Mutations in a minibinder directed at an OmpA-like domain

A tryptophan on a β-strand marks this site on an OmpA-like domain-containing protein from Burkholderiaceae, where nonpolar side chains lie among charged ones. The binder is a helical miniprotein of 84 residues. None of the designs has been made or assayed, and all structures and binding effects are computed.

Target sequence: MFPLFAASALTLAQIAFGNAQAGTVMEFTQARLPLNSVDIPNAARLKIADMVLEARKWPDVQIRGIIEANAYVRETNPQALIEKRAAVLKAYLLQLGIKEENFWVEPHVLTEEMARNSKGELDIHQIGVTLVPICQGGCARLCHDPRVTPTSKAIVN

Starting binder sequence: DDDDFFDDLENELFYLFLDILEDFGDLDDDDQFKFYRIFRRVMRYLREYREEHDPDPDDFEELLQDLIENDFDDPDDFRLFRLD

This is the structural model for those sequences.
Amino acid sequence: MFPLFAASALTLAQIAFGNAQAGTVMEFTQARLPLNSVDIPNAARLKIADMVLEARKWPDVQIRGIIEANAYVRETNPQALIEKRAAVLKAYLLQLGIKEENFWVEPHVLTEEMARNSKGELDIHQIGVTLVPICQGGCARLCHDPRVTPTSKAIVN
Amino acid sequence: DDDDFFDDLENELFYLFLDILEDFGDLDDDDQFKFYRIFRRVMRYLREYREEHDPDPDDFEELLQDLIENDFDDPDDFRLFRLD
Repeated sequence: MFPLFAASALTLAQIAFGNAQAGTVMEFTQARLPLNSVDIPNAARLKIADMVLEARKWPDVQIRGIIEANAYVRETNPQALIEKRAAVLKAYLLQLGIKEENFWVEPHVLTEEMARNSKGELDIHQIGVTLVPICQGGCARLCHDPRVTPTSKAIVN
Repeated sequence: DDDDFFDDLENELFYLFLDILEDFGDLDDDDQFKFYRIFRRVMRYLREYREEHDPDPDDFEELLQDLIENDFDDPDDFRLFRLD
């Protein structure tokens, strides 16, 4: 029993290590804003700057970014808020050295259903930034690089 | 704990998504980025679904299996999450 179980556990670990342990290297943050605000809170500015510093540790990659710019349907002129929030985030990421052609803006107007948790409470994040690596042949190699701290969670607050 | 379960499940889906992306190892930079954009939409949908419906783990697992079987194998077949 013990020899067979130990051999099976080693085989499963080798399979999981070789296949299921492909690296997860991604930086993500999001922030709540006061309603109708377009300003990036100072805490979020610091988090985004830290994320760019972490992404710059990724060896031999192109860094790309996804900008999430959201507005709650009950905010004043949601489409205009989305455009302003996206522009502010884009300008900040450009200052941090991420090229404009390496961004994608993901805009959403949040309905009442999207904006509320299961308790009916308003729970929205009007801005989000994701930084991802682009690697020739995929980024699995980053998982094993001591210069990189793989994210154990892709999910944020 | 239910929160830990959903967090772990979202992480497992992220690893599965990256494993799929690695299997498409000949993708150019724009196609790799397209997969990251799709992943963000999927995770947003799943988190919103969990927050809105508060599903039990069995119902949520069925949702994930349906997504995996129908939407993850080919980026052109992501009908629910196609990029415009």

The binder's second helix lies against the target strands around Trp104, while its first helix reaches target Thr24 and Met26. Each design is built from, and compared with, the best one so far, called the reference. Mutations are always in the binder, and the partners named for a binder residue belong to the target.

(1) If F33V and R44Q are tested together, the design should come out far behind the reference. Binder Phe33 rests against Arg64, Gly65, Ile66, Phe103, Trp104 and Val132, a surface that valine is probably too small to cover. Binder Arg44 forms a salt bridge with Glu68 and hydrogen bonds with Asn70 and His108, and glutamine lacks its charge. The variant has no reliable placement, so its contacts are unknown.

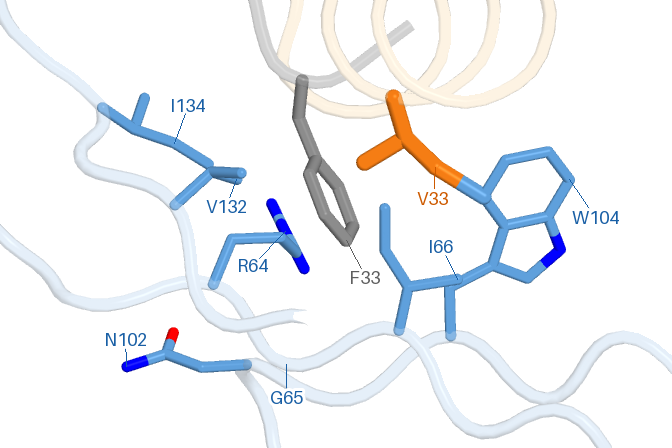
F33V near target Arg64, Ile66 and Trp104, with the old side chain gray, the new one orange and target residues blue. Here and below, any dashes link polar atoms that lie close in one sampled model; the discussion ignores those that don't recur across predictions.

(2) Once D29E and Y36K are introduced, the predicted interaction weakens sharply. Binder Asp29 touches Ile134, while Tyr36 lies across Met26, Val132, Pro133 and Ile134 and hydrogen-bonds to the Pro133 backbone. No dependable complex emerges. A flexible, charged lysine is plausibly a poor substitute for a ring on this nonpolar patch.

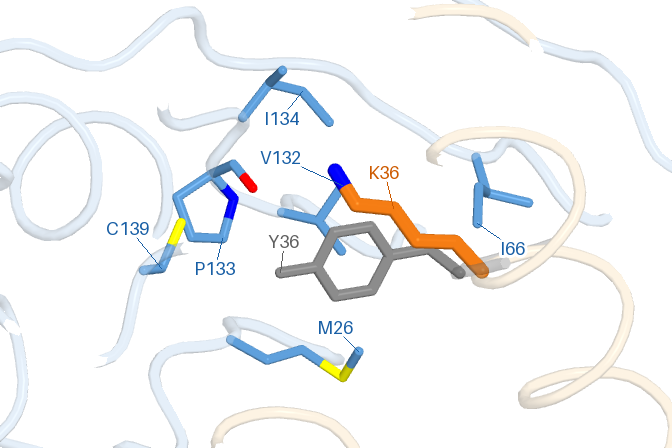
Y36K, laid onto the earlier pose, with target Met26, Val132, Pro133 and Ile134.

(3) What the F33P and R40K variant does to predicted binding is reduce it greatly. Proline removes the ring at binder position 33 and may distort the second helix. Lysine keeps the charge of binder Arg40, which pairs with Glu68 and leans on Phe28 and Thr130, but has a shorter reach. The binding mode becomes uncertain.

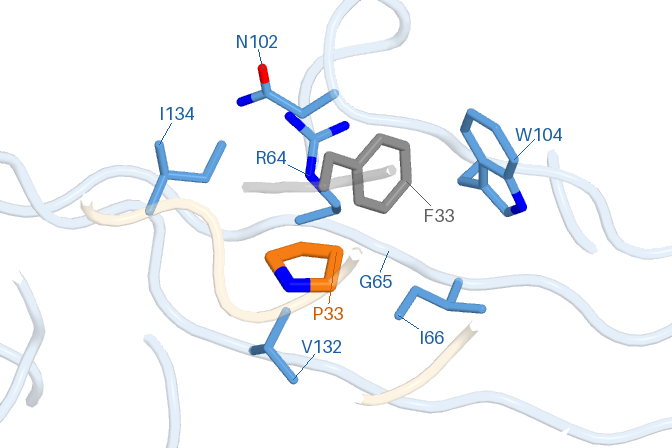
F33P beside target Arg64, Ile66, Trp104 and Val132.

(4) If F33W and R37Y are tested, the design should fall well short of the reference. Binder Phe33 and Arg37, one helical turn apart, both contact Ile66 and Trp104. Two bulky replacements may crowd this shared surface, although the model gives no trustworthy pose in which to check.

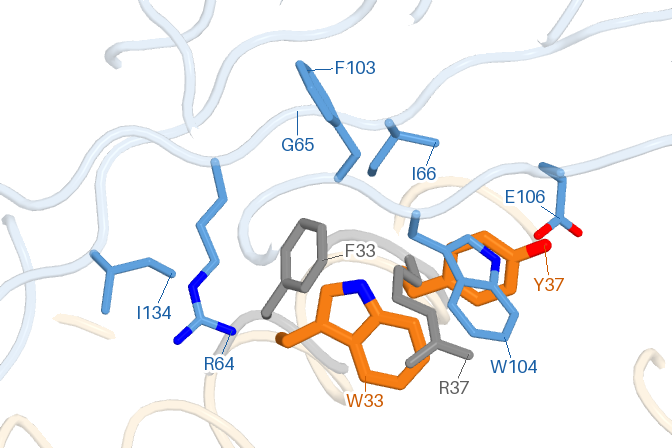
F33W and R37Y, laid onto the earlier pose, with target Ile66, Phe103 and Trp104.

(5) Once R44Q and E51I are introduced, the modelled interaction weakens. Binder Gln44 only grazes His108, giving up the arginine's salt bridge and hydrogen bonds. Ile51 trades a backbone hydrogen bond with Ser118 for packing on Met114. The binder shifts, bringing its Glu48 to His108 and Met114 but taking its Phe39 off Met26. The new contacts apparently do not repay the losses.

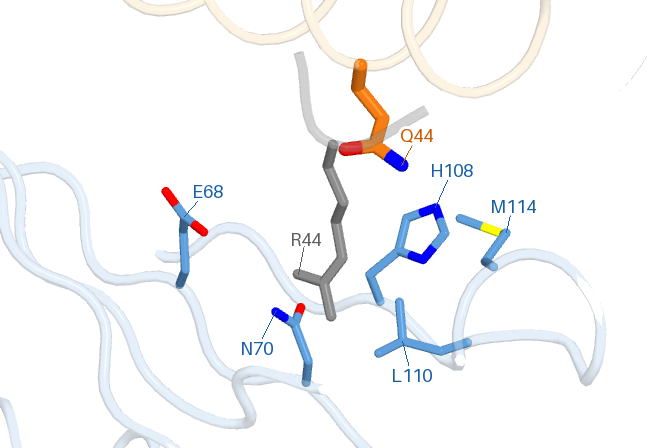
R44Q with target Glu68, Asn70 and His108.

(6) What the Q32L and Y36L variant does to computed binding is cut it severely. Binder Gln32 packs against Ile134 and hydrogen-bonds to the Cys135 backbone, much as Tyr36 does to Pro133. Leucine side chains can make neither bond, and no convincing complex forms. Nonpolar bulk alone seems insufficient along this stretch.

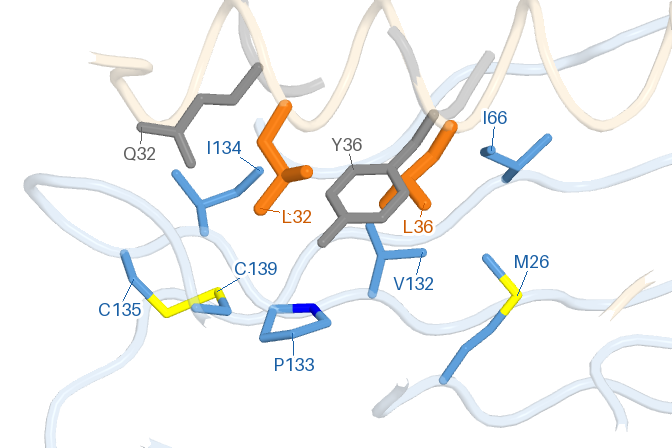
Y36L and Q32L, laid onto the earlier pose, with target Pro133, Ile134 and Cys135.

(7) If D29E and E51S are tested, the design should finish about level with the reference, which is retained. Binder Glu29 keeps Ile134 and adds a hydrogen bond to the Gln136 backbone. Ser51 loses the Ser118 bond but also removes a negative charge near Asp123. In the shifted pose, binder Tyr36 leaves Pro133, so gains and losses may cancel. The tolerance of D29E here points to Y36K as the likelier problem in design 2.

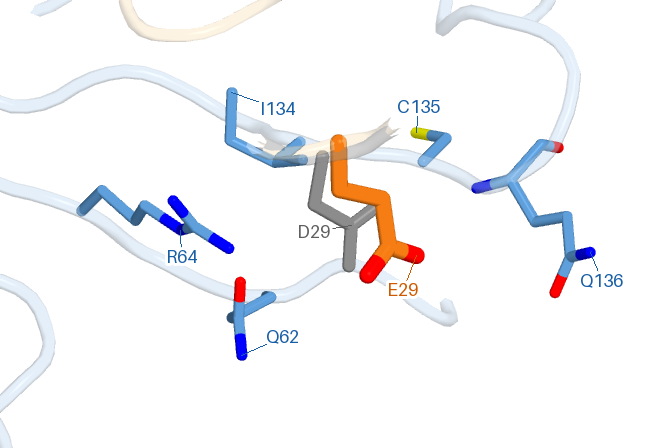
D29E with target Ile134, Cys135 and Gln136.

(8) Once D7E and R41Q are introduced, the predicted interaction weakens. Binder Asp7 contacts Lys153, whereas Glu7 merely brushes Ser152. Binder Arg41 forms a salt bridge with Glu106, which neutral Gln41 hardly reaches, and Arg44 also loses its Asn70 hydrogen bond. The lost charge pair is a plausible cause, though it is not isolated.

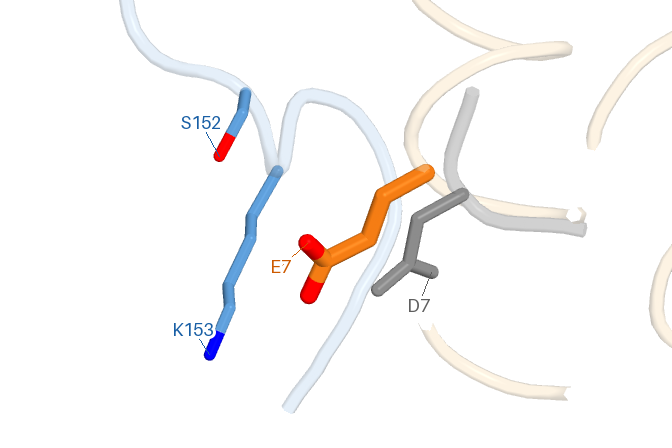
D7E near target Ser152 and Lys153, with the old binder laid onto the new pose.

(9) What the D7N and D29P variant does to predicted binding is improve it, and it becomes the reference. Binder Asn7 still contacts Lys153 and Pro29 still contacts Ile134, so the contacts do not explain the gain, although the pose moves. Proline is often comfortable at the start of a helix, where position 29 sits, and may steady it.

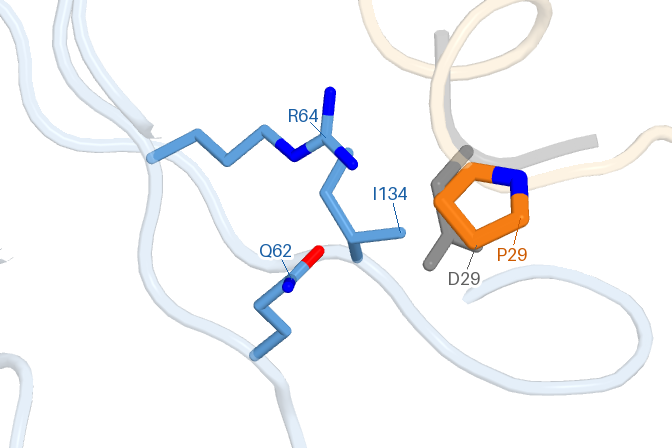
D29P with target Gln62, Arg64 and Ile134.

(10) If E12W and Y15F are tested, the design should trail the reference by a wide margin. In the binder's first helix, Glu12 has no persistent partner and Tyr15 touches Ala22. The pair adds a large ring and removes a charge and a hydroxyl. The complex can no longer be placed reliably, which these sparse contacts do not explain.

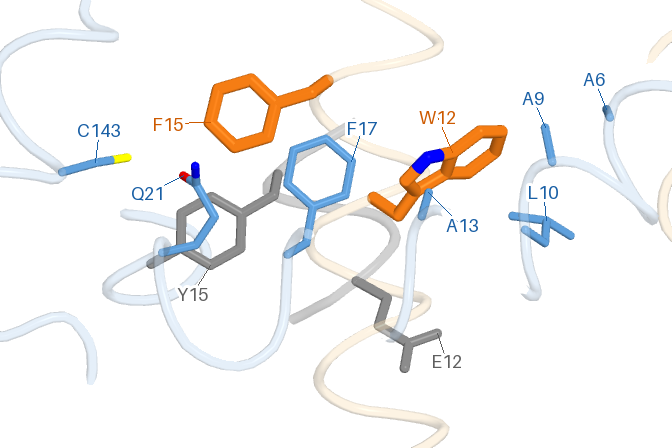
E12W and Y15F with target Ala13, Phe17, Gln21 and Cys143.

(11) Once F14Y and Q32S are introduced, the computed interaction weakens drastically, leaving no well-defined pose. Binder Phe14 packs against Thr24 and Met26, where an added hydroxyl may be hard to accommodate. Serine at position 32 is probably too short to reproduce the glutamine's contacts with Ile134 and the Cys135 backbone.

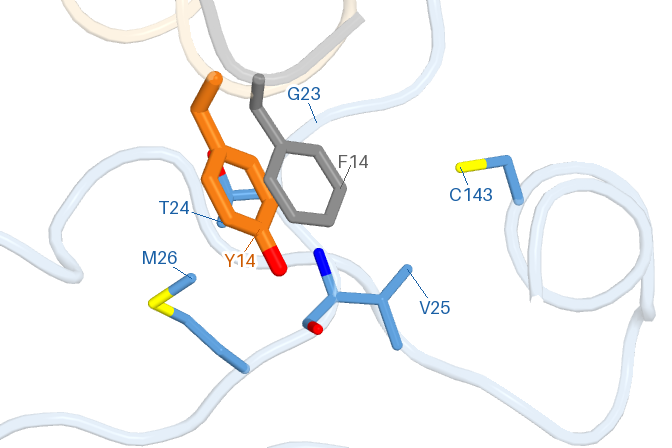
F14Y, laid onto the earlier pose, with target Thr24, Val25 and Met26.

(12) What the E10R and R40V variant does to modelled binding is strengthen it, and both mutations are carried forward. Binder Glu10 scarcely meets Thr24, whereas Arg10 lies against Met26 and Phe28. Binder Arg40, which in the reference contacts Phe28, Ile66 and Thr130, gives way to a valine against Ile66, Glu68 and Thr130. The smaller residue may leave room for Arg10 at Phe28. As the binder resettles, its Phe14 gains Val132, while its Tyr36 leaves Met26 and its Asn11 loses a hydrogen bond to Thr24.

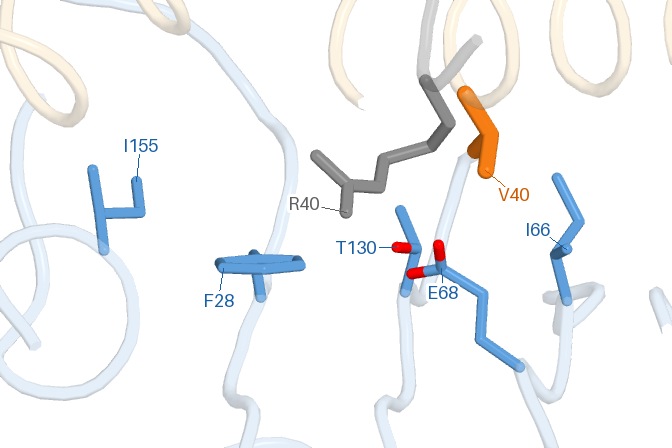
R40V with target Phe28, Ile66, Glu68 and Thr130.

(13) If E22D and E48W are tested, the design should roughly match the reference, and neither is kept. Binder position 22 contacts Ala140 with either acid. Glu48 skims Leu110 and Met114, and Trp48 only skims Glu113, so the large ring appears to find nothing to settle into.

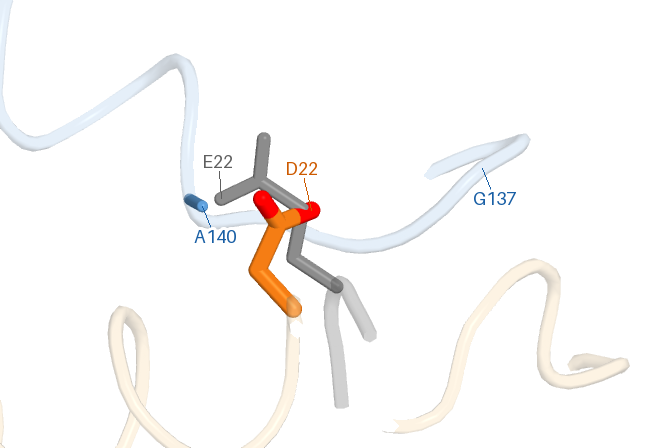
E22D with target Gly137 and Ala140.

(14) Once N7D and E22D are introduced, the predicted interaction persists essentially unaltered, and the reference stands. Binder Asp22 again keeps Ala140. Asn7 by now barely reaches Ile155, and Asp7 has no lasting partner. Position 7 seems to matter little in this pose, hinting that Pro29 is the more useful mutation from design 9.

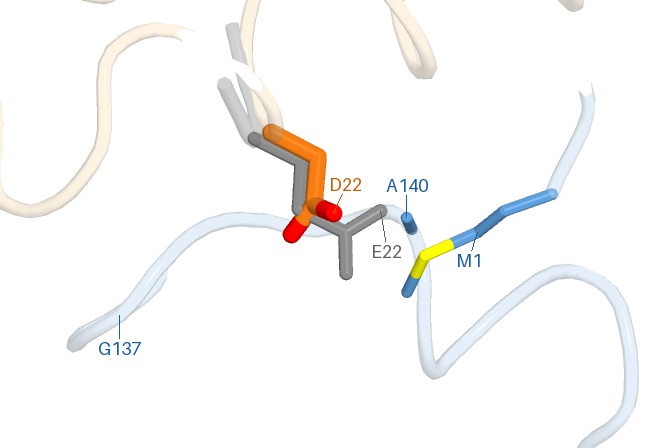
E22D with target Met1, Gly137 and Ala140.

(15) What the R10E and E12Q variant does to predicted binding is reduce it substantially. Binder Glu10 loses the arginine's packing on Met26 and Phe28, while position 12 exchanges faint contacts with Leu12 and Ala20 for equally faint ones with Ile15, Asn19 and Gln21. The pose moves, and binder Phe14 leaves Val132. This supports a role for Arg10, but both designs that replace Glu12 fare poorly, so that mutation may contribute.

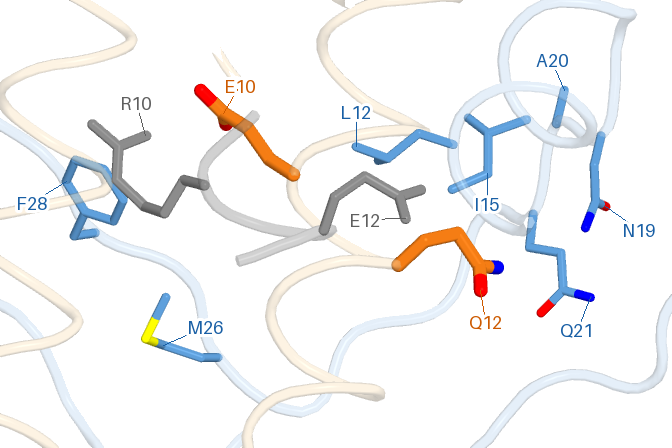
E12Q and R10E with target Ile15, Asn19, Met26 and Phe28.

(16) If Y15E and L21M are tested, the design should come out ahead, and it becomes the reference. Binder Tyr15 packs against Asn19 and Cys143, whereas Glu15 makes only glancing contact with Gln21, Gly23 and Cys143. Neither Leu21 nor Met21 engages the target steadily. The pose shifts, but no new contact accounts for the gain.

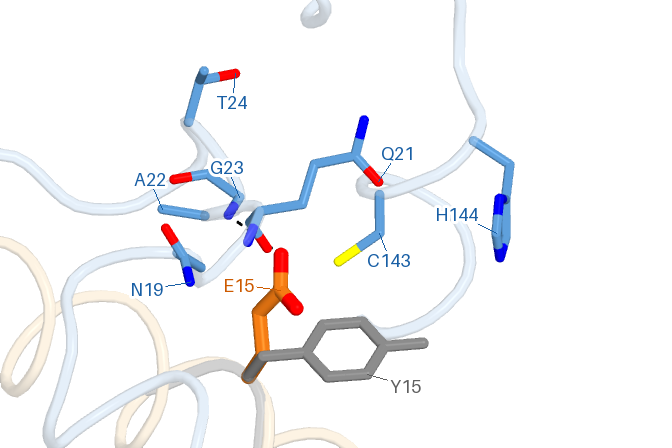
Y15E with target Asn19, Gln21, Gly23 and Cys143.

(17) Once F14V and E51N are introduced, the modelled interaction weakens greatly. Binder Phe14 covers Val25, Met26 and Val132, while Val14 contacts Ile155 instead. Asn51 improves on the glutamate's marginal contacts, hydrogen-bonding to the Met114 backbone and packing against Arg116 and Asn117. However, the displaced binder loses Arg10's packing and Tyr36's bond to Pro133, suggesting that the Phe14 ring helps hold the first helix in place.

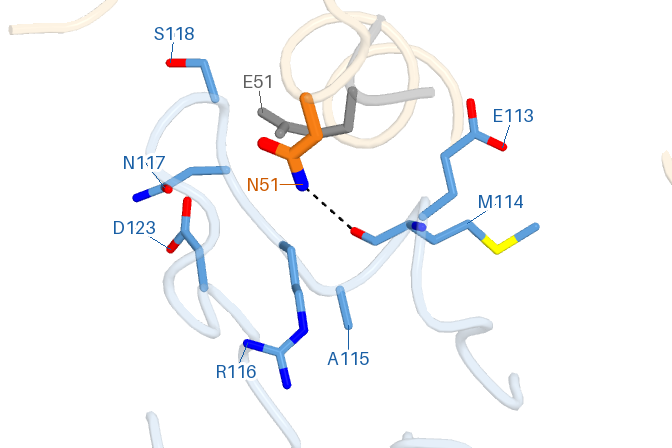
E51N with target Met114, Arg116, Asn117 and Ser118.

Design 16 is the best overall. It carries D7N, E10R, Y15E, L21M, D29P and R40V, and is predicted to bind far better than the starting design, with a confidently modelled interface.

Final binder sequence: DDDDFFNDLRNELFELFLDIMEDFGDLDPDDQFKFYRIFVRVMRYLREYREEHDPDPDDFEELLQDLIENDFDDPDDFRLFRLD

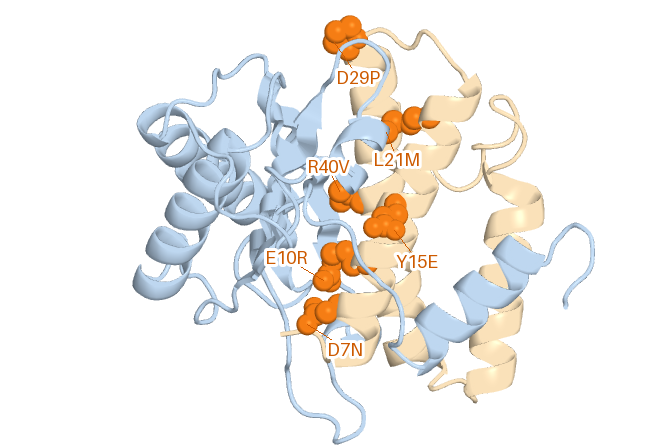
The final complex, with the target pale blue, the binder pale orange and side chains that differ from the start as orange spheres.

The predictions favor an aromatic core on the binder: Phe33 against target Ile66 and Trp104, Tyr36 along target Val132 to Ile134, and Phe14 on target Val25, Met26 and Val132. Gln32 and Tyr36 also supply hydrogen bonds to the target backbone. Around this core, they favor a long Arg10 over target Met26 and Phe28, a compact Val40 by target Ile66, and Pro29 on target Ile134, although each of these arrived with a second mutation.

Complementary charges line the edge. In the final model, binder Asp30 pairs with target Arg64, Arg41 with target Glu106 and Arg47 with target Glu68, while binder Arg44 rests on target His108. The predictions argue against replacing the core rings or Gln32, neutralizing Arg41 or Arg44, and putting an acid at position 10 alongside Val40. Extra bulk or new contacts at peripheral binder positions 48 and 51 bring no predicted benefit in the combinations tried.